Fitting a nanobody to an arginine-rich face of a NIPSNAP protein

An arginine offers a binder two kinds of chemistry: a positive tip that pairs with acids, and a long stem that can lie against a nonpolar side chain. The site considered here, on a NIPSNAP family protein from an unclassified Amycolatopsis, spreads arginines across helices and strands, with aromatic rings and aspartates among them. The problem is where to answer with charge and where with shape.

The target sequence is: MITCVVDYVIDPAKITEFERFAHAWMRLVAREGGAHHGYFLPAEGASDEARALFSFESLAAYEQYRALFGVDPEFIAADRIRDESGCVVRYRRTFLRPLLPDDD

The starting nanobody is: QVQLVESGGGSVQAGGSLRLSCAASGKTLNIEAMGWFRQAPGKEREGVAALYTFDGKTYYADSVKGRFTVSLDNAKNTVYLQMNSLKPEDTALYYCAATSEYYPDTLNPKNYDYWGQGTQVTVSA

This is the structural model for those sequences.
């Protein structure tokens, strides 16, 4: 299992558009067999930082999901929310191996 | 962590064509954009053409629109610049660049993390 962390810098004046983008993207990750762990929005501290976490079974599964960008109409529509609003100033992806607490 | 190797530079007469290639190697999974930049003597480095790797959308400086075409071969992690109808003012050192961060402005050299060594393009009158 591999976890992708996306660190966003956003335009705080466009938080509503960022939320629409986030909702669309959470659905698309789930559609493609990933587990989205949520978007985490500014609360206290910096007003322009957000974070998203989602996981796939492998990097190969992630790459299959990534191959739909720019091709699949729903992915294109989701990206248009970001592109037309300018709600995302920048982002960076990091891939991590999850280390979870024991269940038992 | 990403290495970029340019090729295809050279000398041509005005009206001629050249095709630049840039092969990326190393940890390329995180690359969000790739592009071409140029620097003439005594000038600052400027964006020429770039694209996002995830959707293939392309962006061009006004001075090269309709003459230059940037493209990406994802399977080879190679970005190309087809330069047609070359002019003496296109003479410059051409750099390939890549970034691991998404930015809306793809032609701003300050947004790029990785740079090639450059390949010279000379266009004579």
């Amino acid at each position: 299992m591999i976890t992708c962390v996306v660190d966003y810098v956003i335009d705080p004046a466009k938080i509503t558009e960022f939320e629409r983008f986030a909702h669309a993207w959470m659905r698309l990750v789930a559609r493609e067999g990933g587990a989205h762990h949520g978007y985490f929005l500014p609360a206290e501290g910096a007003s322009d930082e957000a974070r998203a976490l989602f996981s796939f079974e492998s990097l190969a599964a992630y790459e299959q999901y990534r191959a739909l960008f720019g091709v699949d109409p729903e992915f294109i529509a989701a990206d248009r929310i970001r592109d037309e609003s300018g709600c995302v100033v920048r982002y960076r992806r990091t891939f991590l191996r999850p280390l979870l607490p024991d269940d038992d | 962590q990403v290495q970029l190797v340019e090729s295809g530079g050279g000398s041509v007469q005005a009206g001629g064509s050249l095709r630049l290639s840039c092969a990326a190697s190393g940890k390329t999974l995180n690359i969000e954009a790739m592009g071409w930049f140029r620097q003439a003597p005594g000038k600052e480095r400027e964006g020429v053409a770039a694209l996002y790797t995830f959707d293939g959308k392309t962006y061009y400086a006004d001075s090269v629109k309709g003459r230059f075409t940037v493209s990406l071969d994802n399977a080879k992690n190679t970005v190309y610049l087809q330069m047609n109808s070359l002019k003496p003012e296109d003479t410059a050192l051409y750099y390939c660049a890549a970034t691991s961060e998404y930015y809306p402005d793809t032609l701003n050299p300050k947004n790029y993390d990785y740079w090639g060594q450059g390949t010279q393009v000379t266009v004579s009158a």

Residues are numbered sequentially along each chain, not by an antibody scheme. All the structures and binding effects described here are computed, and none has been measured. Each round mutates the best design so far, called the reference, and is judged against it.

The first round makes Phe54→Gly in the binder's CDR2, removing a ring that rests against the target's Phe69. The variant is predicted to behave as a binder equivalent to the reference, which stays in place. Glycine only grazes the target's Arg66 and Phe69, but the binder's Thr53 gains a hydrogen bond to Arg66 and its Asp55 settles against Phe69. These neighbours may make up for the missing ring.

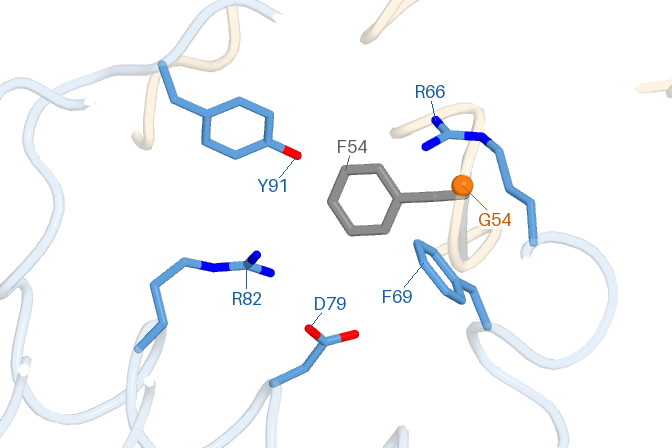
Phe54→Gly near the target's Arg66 and Phe69, with the old side chain in gray, the new residue in orange and target residues in blue. Here and below, any dashes link polar atoms that lie close in one sampled model; the text goes by what most predictions agree on, which may be fewer bonds.

Next comes Tyr103→Phe in CDR3, where the tyrosine lies against the target's Arg90. The mutation compromises predicted affinity and is dropped. No reliable bound arrangement emerges. Since only a hydroxyl is removed, that polar group seems to matter, though the contacts do not show why.

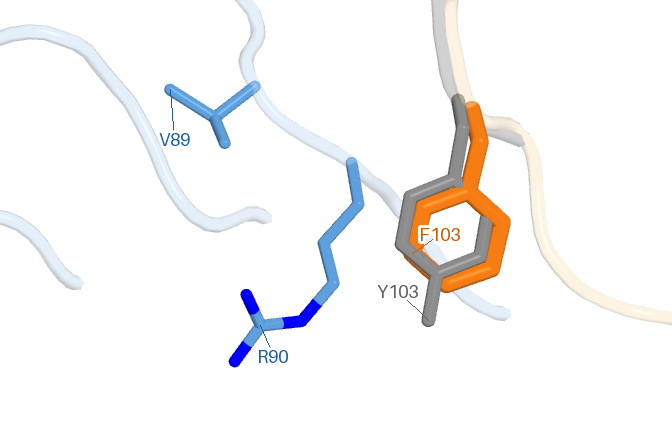
Tyr103→Phe beside the target's Val89 and Arg90.

Round three makes Ser100→Ala/Tyr102→Trp, also in CDR3. The serine hydrogen-bonds to the target's Arg92. The tyrosine hydrogen-bonds to Arg82, nestles among Arg82, Val88, Arg90 and Tyr91, and pairs backbone to backbone with Tyr91. Under these mutations, predicted affinity goes up, and the variant becomes the reference. Alanine only brushes Tyr91 and Arg92, while tryptophan gives up the bond to Arg82 but keeps the packing and backbone pairing. A broader ring may cover this patch better, but neither mutation is tested alone, so the credit belongs to the pair.

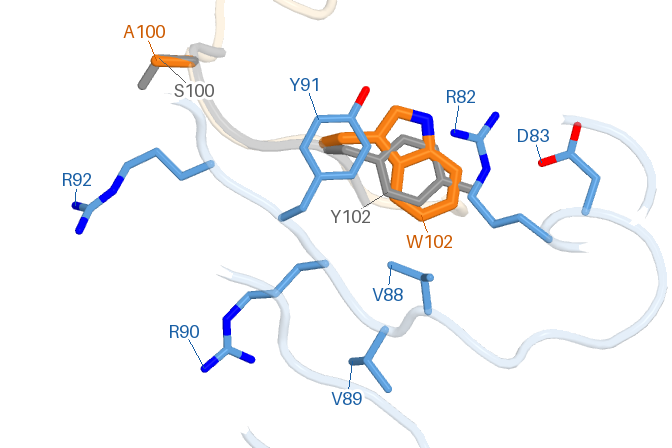
Ser100→Ala/Tyr102→Trp with the target's Arg82, Val88, Arg90, Tyr91 and Arg92.

Round four brings Asn30→Ser/Glu101→Asp. In CDR1, Asn30 makes a backbone hydrogen bond to the target's Arg93 and leans on Phe95; in CDR3, Glu101 lies along Arg92. Carrying both mutations, the binder is impaired in predicted binding, and the reference stands. Serine hardly reaches Arg93 or Phe95, whereas aspartate stays against Arg92 and forms a salt bridge with it. Either shortened side chain could be responsible.

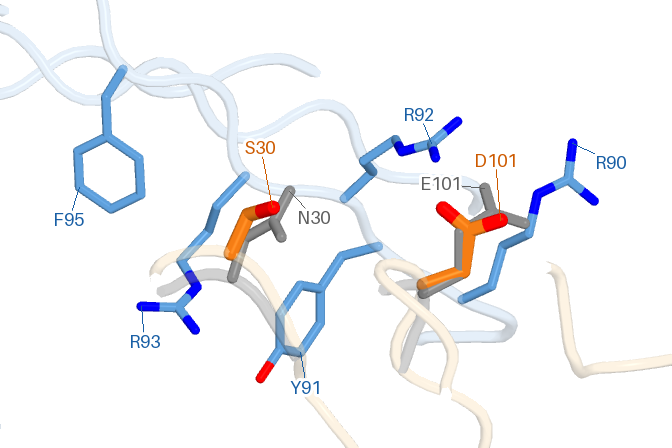
Asn30→Ser/Glu101→Asp along the target's strand residues Arg90 to Arg93 and Phe95.

Round five pairs Glu32→Asp/Asp55→Phe. Glu32, in CDR1, forms salt bridges with the target's Arg66 and Arg93, and both hydrogen-bonds to and rests against Tyr91. Asp55 only skims Phe69 and Gly70. Modelled with the target, this variant is seemingly a far weaker binder and is set aside. It has no dependable placement. A shorter acid might fail to span the arginines, but the new ring at 55 could also be at fault.

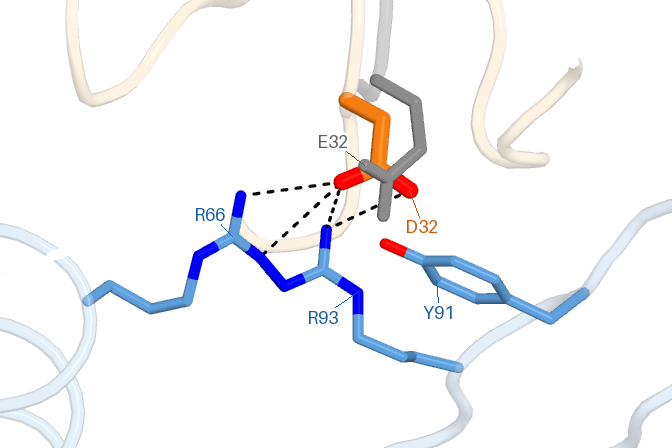
The Glu32→Asp mutation with the target's Arg66, Tyr91 and Arg93.

In round six, Glu32→Ile replaces the same glutamate, the partner of Arg66, Tyr91 and Arg93, with a branched hydrocarbon. The binder bearing it is predicted to underperform the reference by a wide margin and is discarded. Again the complex is too uncertain to read. Isoleucine can neither balance the arginines' charge nor hydrogen-bond to the tyrosine, so this polar network is probably central to the interface.

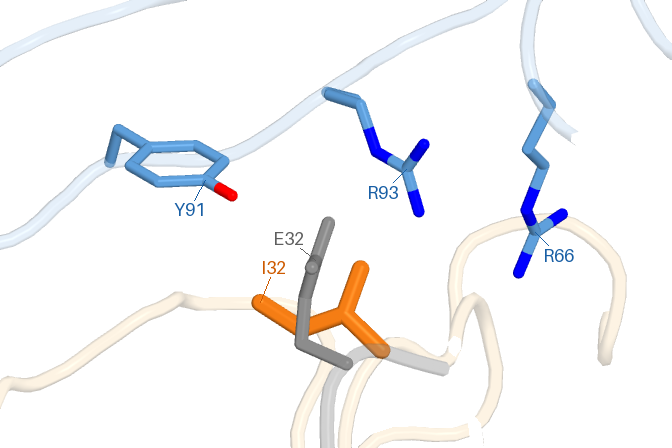
Glu32→Ile amid the target's Arg66, Tyr91 and Arg93.

Round seven moves one step along CDR1 to Ile31→Gln. The isoleucine has only marginal contact with the target's Arg93. The variant behaves as a severely compromised binder in the prediction and is not kept. No convincing complex forms, which so faint a contact does not explain. Ile31 may instead support the loop that presents Glu32.

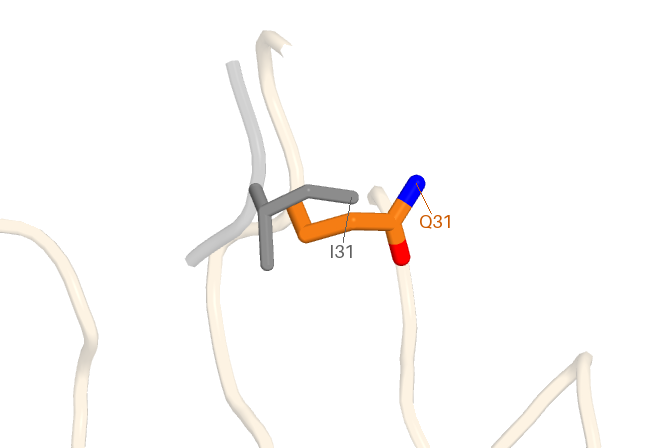
Ile31→Gln, with no target residue close enough to be drawn.

Round eight tries Phe54→Leu, where the reference's ring lies against the target's Arg66 and Phe69. The mutation spares predicted affinity, and the reference is unchanged. Leucine keeps those contacts and reaches Arg93, while the binder's Thr53 and the backbone of its Leu29 gain hydrogen bonds to Arg66. The position apparently does not need an aromatic ring, and extra contacts need not add up to a better design.

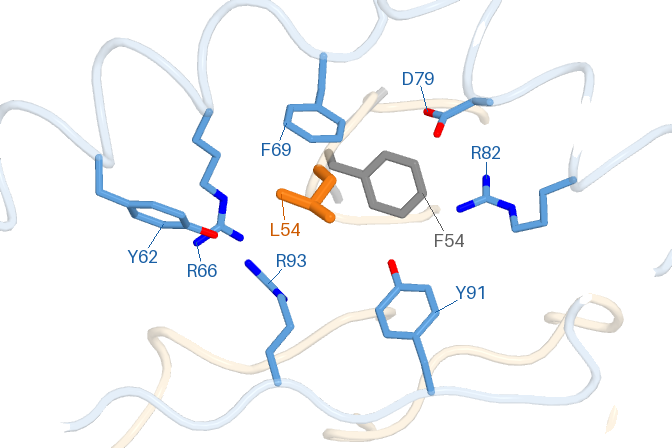
Phe54→Leu among the target's Arg66, Phe69 and Arg93.

Round nine makes Asp55→Leu, at a residue that just skirts the target's Phe69 and Gly70. Under this mutation, expected affinity goes down sharply, so the aspartate stays. The binder cannot be placed with any certainty. A greasy side chain looks natural beside Phe69, yet both variants with one here fare badly. Aspartate often stabilizes tight turns and may do so in CDR2.

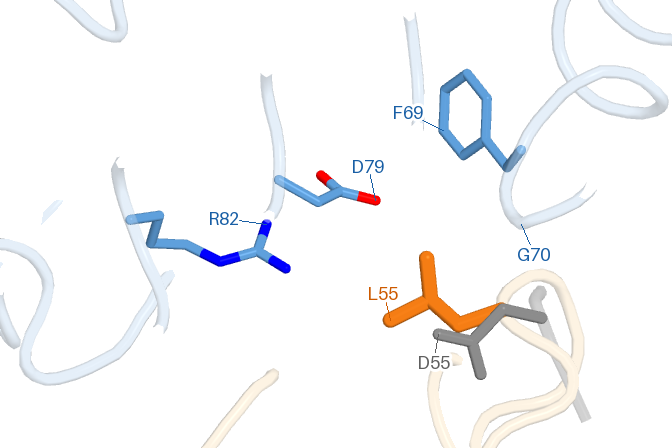
Asp55→Leu near the target's Phe69, Gly70, Asp79 and Arg82.

Round ten introduces Lys57→Pro in CDR2. The lysine, salt-bridged to the target's Asp83 in the starting design, makes only glancing contact with it in the reference. Carrying proline, the binder is greatly impaired in predicted binding and goes no further. Proline finds no lasting contact with the target, although the binder's Thr53 gains a hydrogen bond to Arg66. Losing a positive charge near Asp83 may hurt, as may proline's constraint on the backbone.

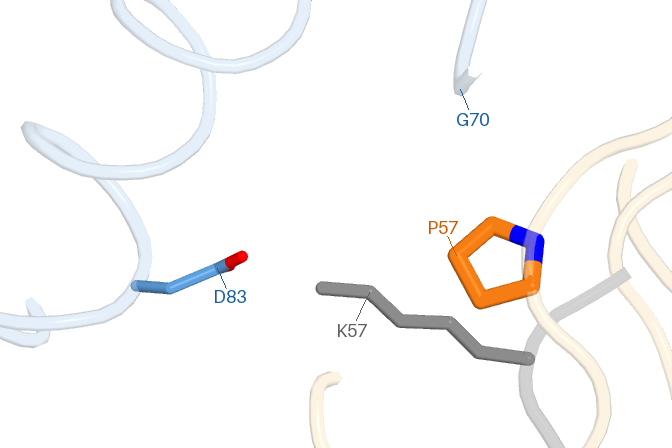
Lys57→Pro with the target's Gly70 and Asp83.

Round eleven combines Glu32→Ile/Phe54→Tyr, changing the acid that engages the target's Arg66, Tyr91 and Arg93 and the ring that meets Arg66 and Phe69. In the modelled complex, the variant is seemingly a much weaker binder, and neither mutation is retained. It settles into no trustworthy position. Glu32→Ile does similar damage alone, so this says little about tyrosine beyond its failure to rescue the loss.

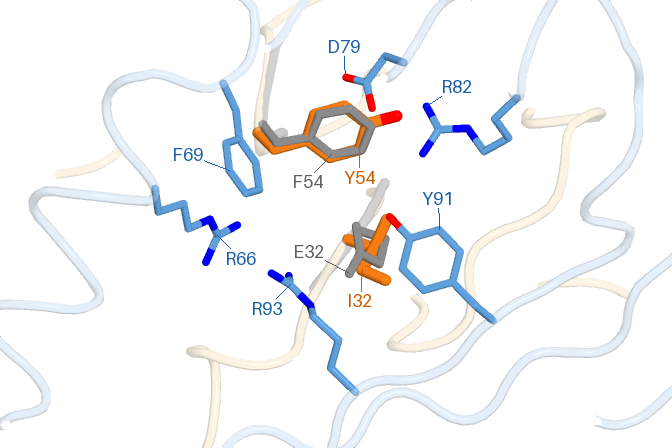
Glu32→Ile/Phe54→Tyr with the target's Arg66, Phe69, Tyr91 and Arg93.

Round twelve tests Glu101→Asp by itself, shortening the side chain that runs along the target's Arg92. The binder bearing it is computed to underperform the reference, which is retained. Aspartate forms a salt bridge with Arg92 but no longer lies against it. Round four kept that packing and also lost ground, so the contacts offer no single explanation. Glutamate's extra reach may simply let the charges meet with less strain.

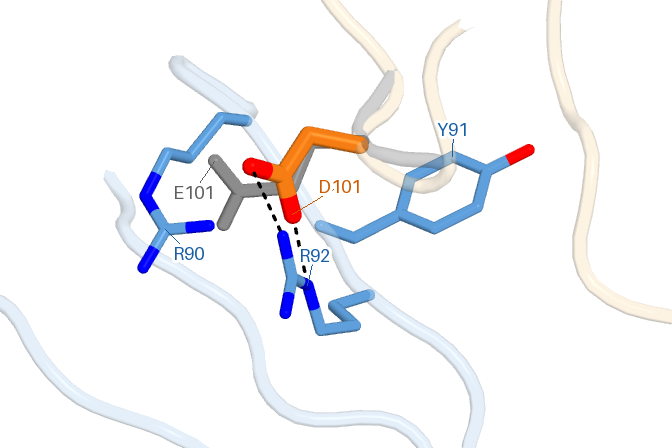
Glu101→Asp beside the target's Arg90, Tyr91 and Arg92.

Round thirteen makes Pro104→Val in CDR3, where the proline lightly brushes the target's Val89. The variant is predicted to behave as a badly compromised binder and is rejected. Valine grazes Val88 and Val89, and the binder's Leu29 picks up contact with the target's Tyr62. None of this accounts for the drop. Proline's rigid ring may hold the neighbouring Trp102 and Tyr103 in position.

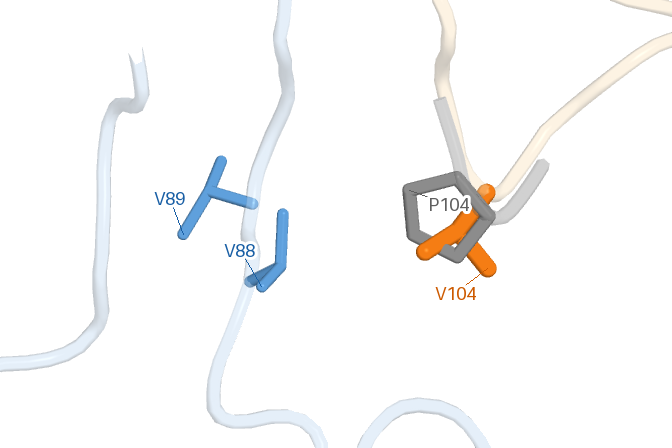
Pro104→Val next to the target's Val88 and Val89.

Round fourteen returns to Phe54→Gly, now in a reference containing Ala100 and Trp102, with the ring resting against the target's Arg66 and Phe69. The mutation boosts predicted affinity, and the variant becomes the new reference. Glycine scarcely meets either residue, so its own contacts do not explain the gain. Its backbone freedom may help CDR2 settle. The same mutation was neutral in round one, suggesting that its value depends on the rest of the binder.

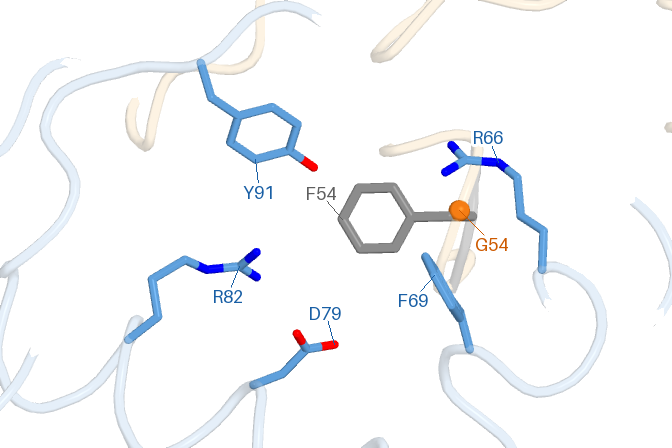
Phe54→Gly near the target's Arg66, Phe69 and Tyr91.

Round fifteen makes Thr53→Tyr in CDR2, at a threonine that now hydrogen-bonds to the target's Arg66. Under this mutation, predicted affinity goes down steeply, and threonine stays. Tyrosine loses the bond and hardly contacts Arg66. The binder's Asp55 leaves Phe69 and sits close to the like-charged target residue Asp83, while the binder's Glu101 comes away from Arg90. The large ring probably shifts how the whole nanobody sits.

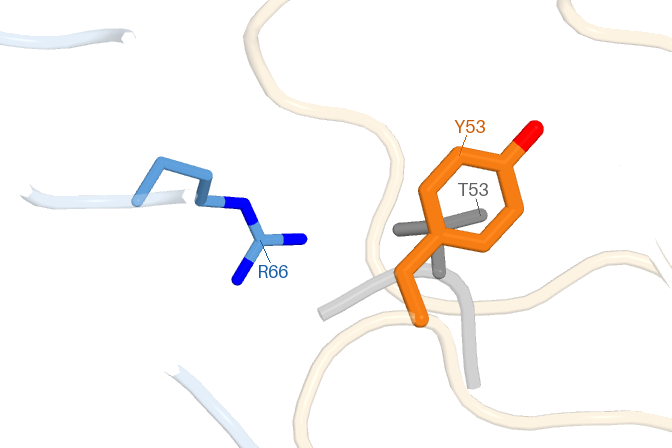
Thr53→Tyr beside the target's Arg66.

Round sixteen revisits Pro104→Val with Gly54 in place, the proline still only skimming the target's Val89. Carrying valine, the binder is impaired in predicted binding, plainly though less severely than before, and the reference holds. Valine is just as loosely engaged with Val89, while the binder's Asp55 loses its contact with Phe69. A loss in both backgrounds fits a role for proline in shaping the loop.

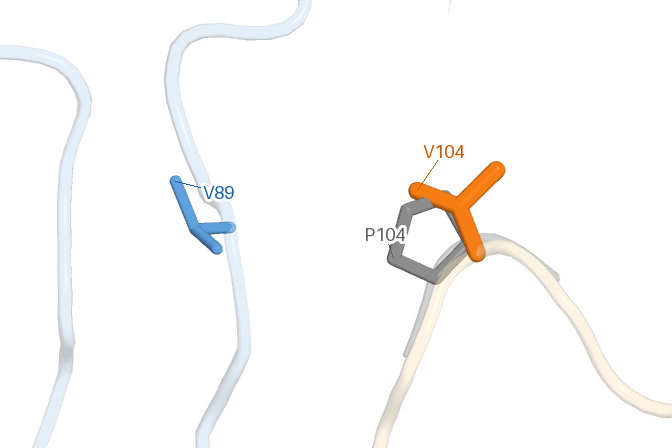
Pro104→Val with the target's Val89.

Round seventeen makes Asn30→Leu in CDR1. In the current reference, the asparagine is only in faint contact with the target's Arg93 and Phe95. Modelled in complex, the variant is seemingly a stronger binder and takes over as the reference. Leucine lies against both residues, and its backbone hydrogen-bonds to Arg93. An arginine stem beside a phenyl ring is a largely nonpolar surface, which leucine probably covers better than asparagine or the small serine tried earlier.

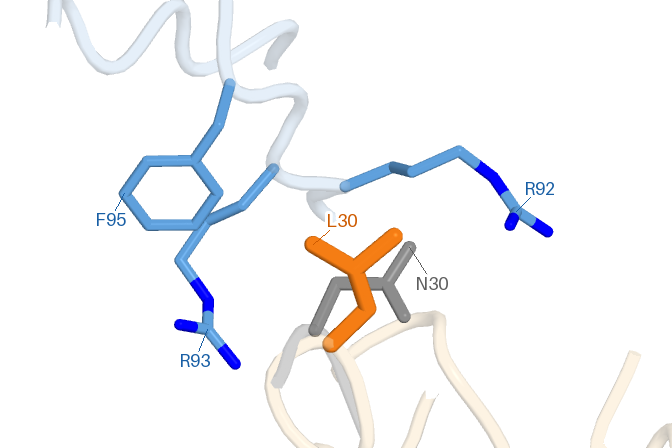
Asn30→Leu with the target's Arg92, Arg93 and Phe95.

The best design overall therefore carries Asn30→Leu/Phe54→Gly/Ser100→Ala/Tyr102→Trp. It is predicted to bind far better than the starting nanobody, and its interface is modelled with confidence.

Its sequence is: QVQLVESGGGSVQAGGSLRLSCAASGKTLLIEAMGWFRQAPGKEREGVAALYTGDGKTYYADSVKGRFTVSLDNAKNTVYLQMNSLKPEDTALYYCAATAEWYPDTLNPKNYDYWGQGTQVTVSA

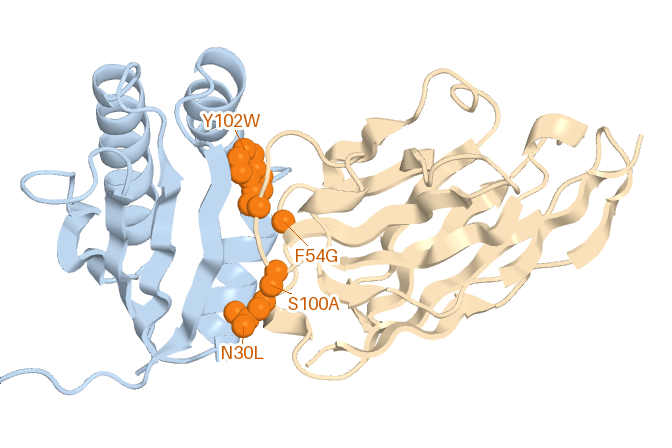
The whole final complex, with the target in pale blue, the binder in pale orange and the side chains that differ from the start as orange spheres.

Against this target, the predictions favor glutamates with the reach to engage its arginines. The binder's Glu32 links Arg66, Tyr91 and Arg93, and its Glu101 pairs with Arg90 and Arg92. Around these they favor nonpolar and aromatic cover: Leu29 against the target's Leu59 and Phe95, Leu30 against Arg93 and Phe95, Trp102 (introduced together with Ala100) against Arg82, Val88 and Tyr91, and Tyr103, hydroxyl included, against Arg90. Backbone hydrogen bonds to the target's Tyr91 and Arg93 hold CDR3 and CDR1 along the strand.

In CDR2, the predictions prefer small residues: Thr53 to hydrogen-bond with the target's Arg66, glycine at 54, and Asp55 against Phe69, even with the target's like-charged Asp79 nearby. They argue against removing the charge at binder position 32, shortening the acid at 101, or placing a bulky ring at 53, leucine at 55 or proline at 57. They also favor keeping Ile31 and Pro104, which make little contact with the target but may shape the loops that do.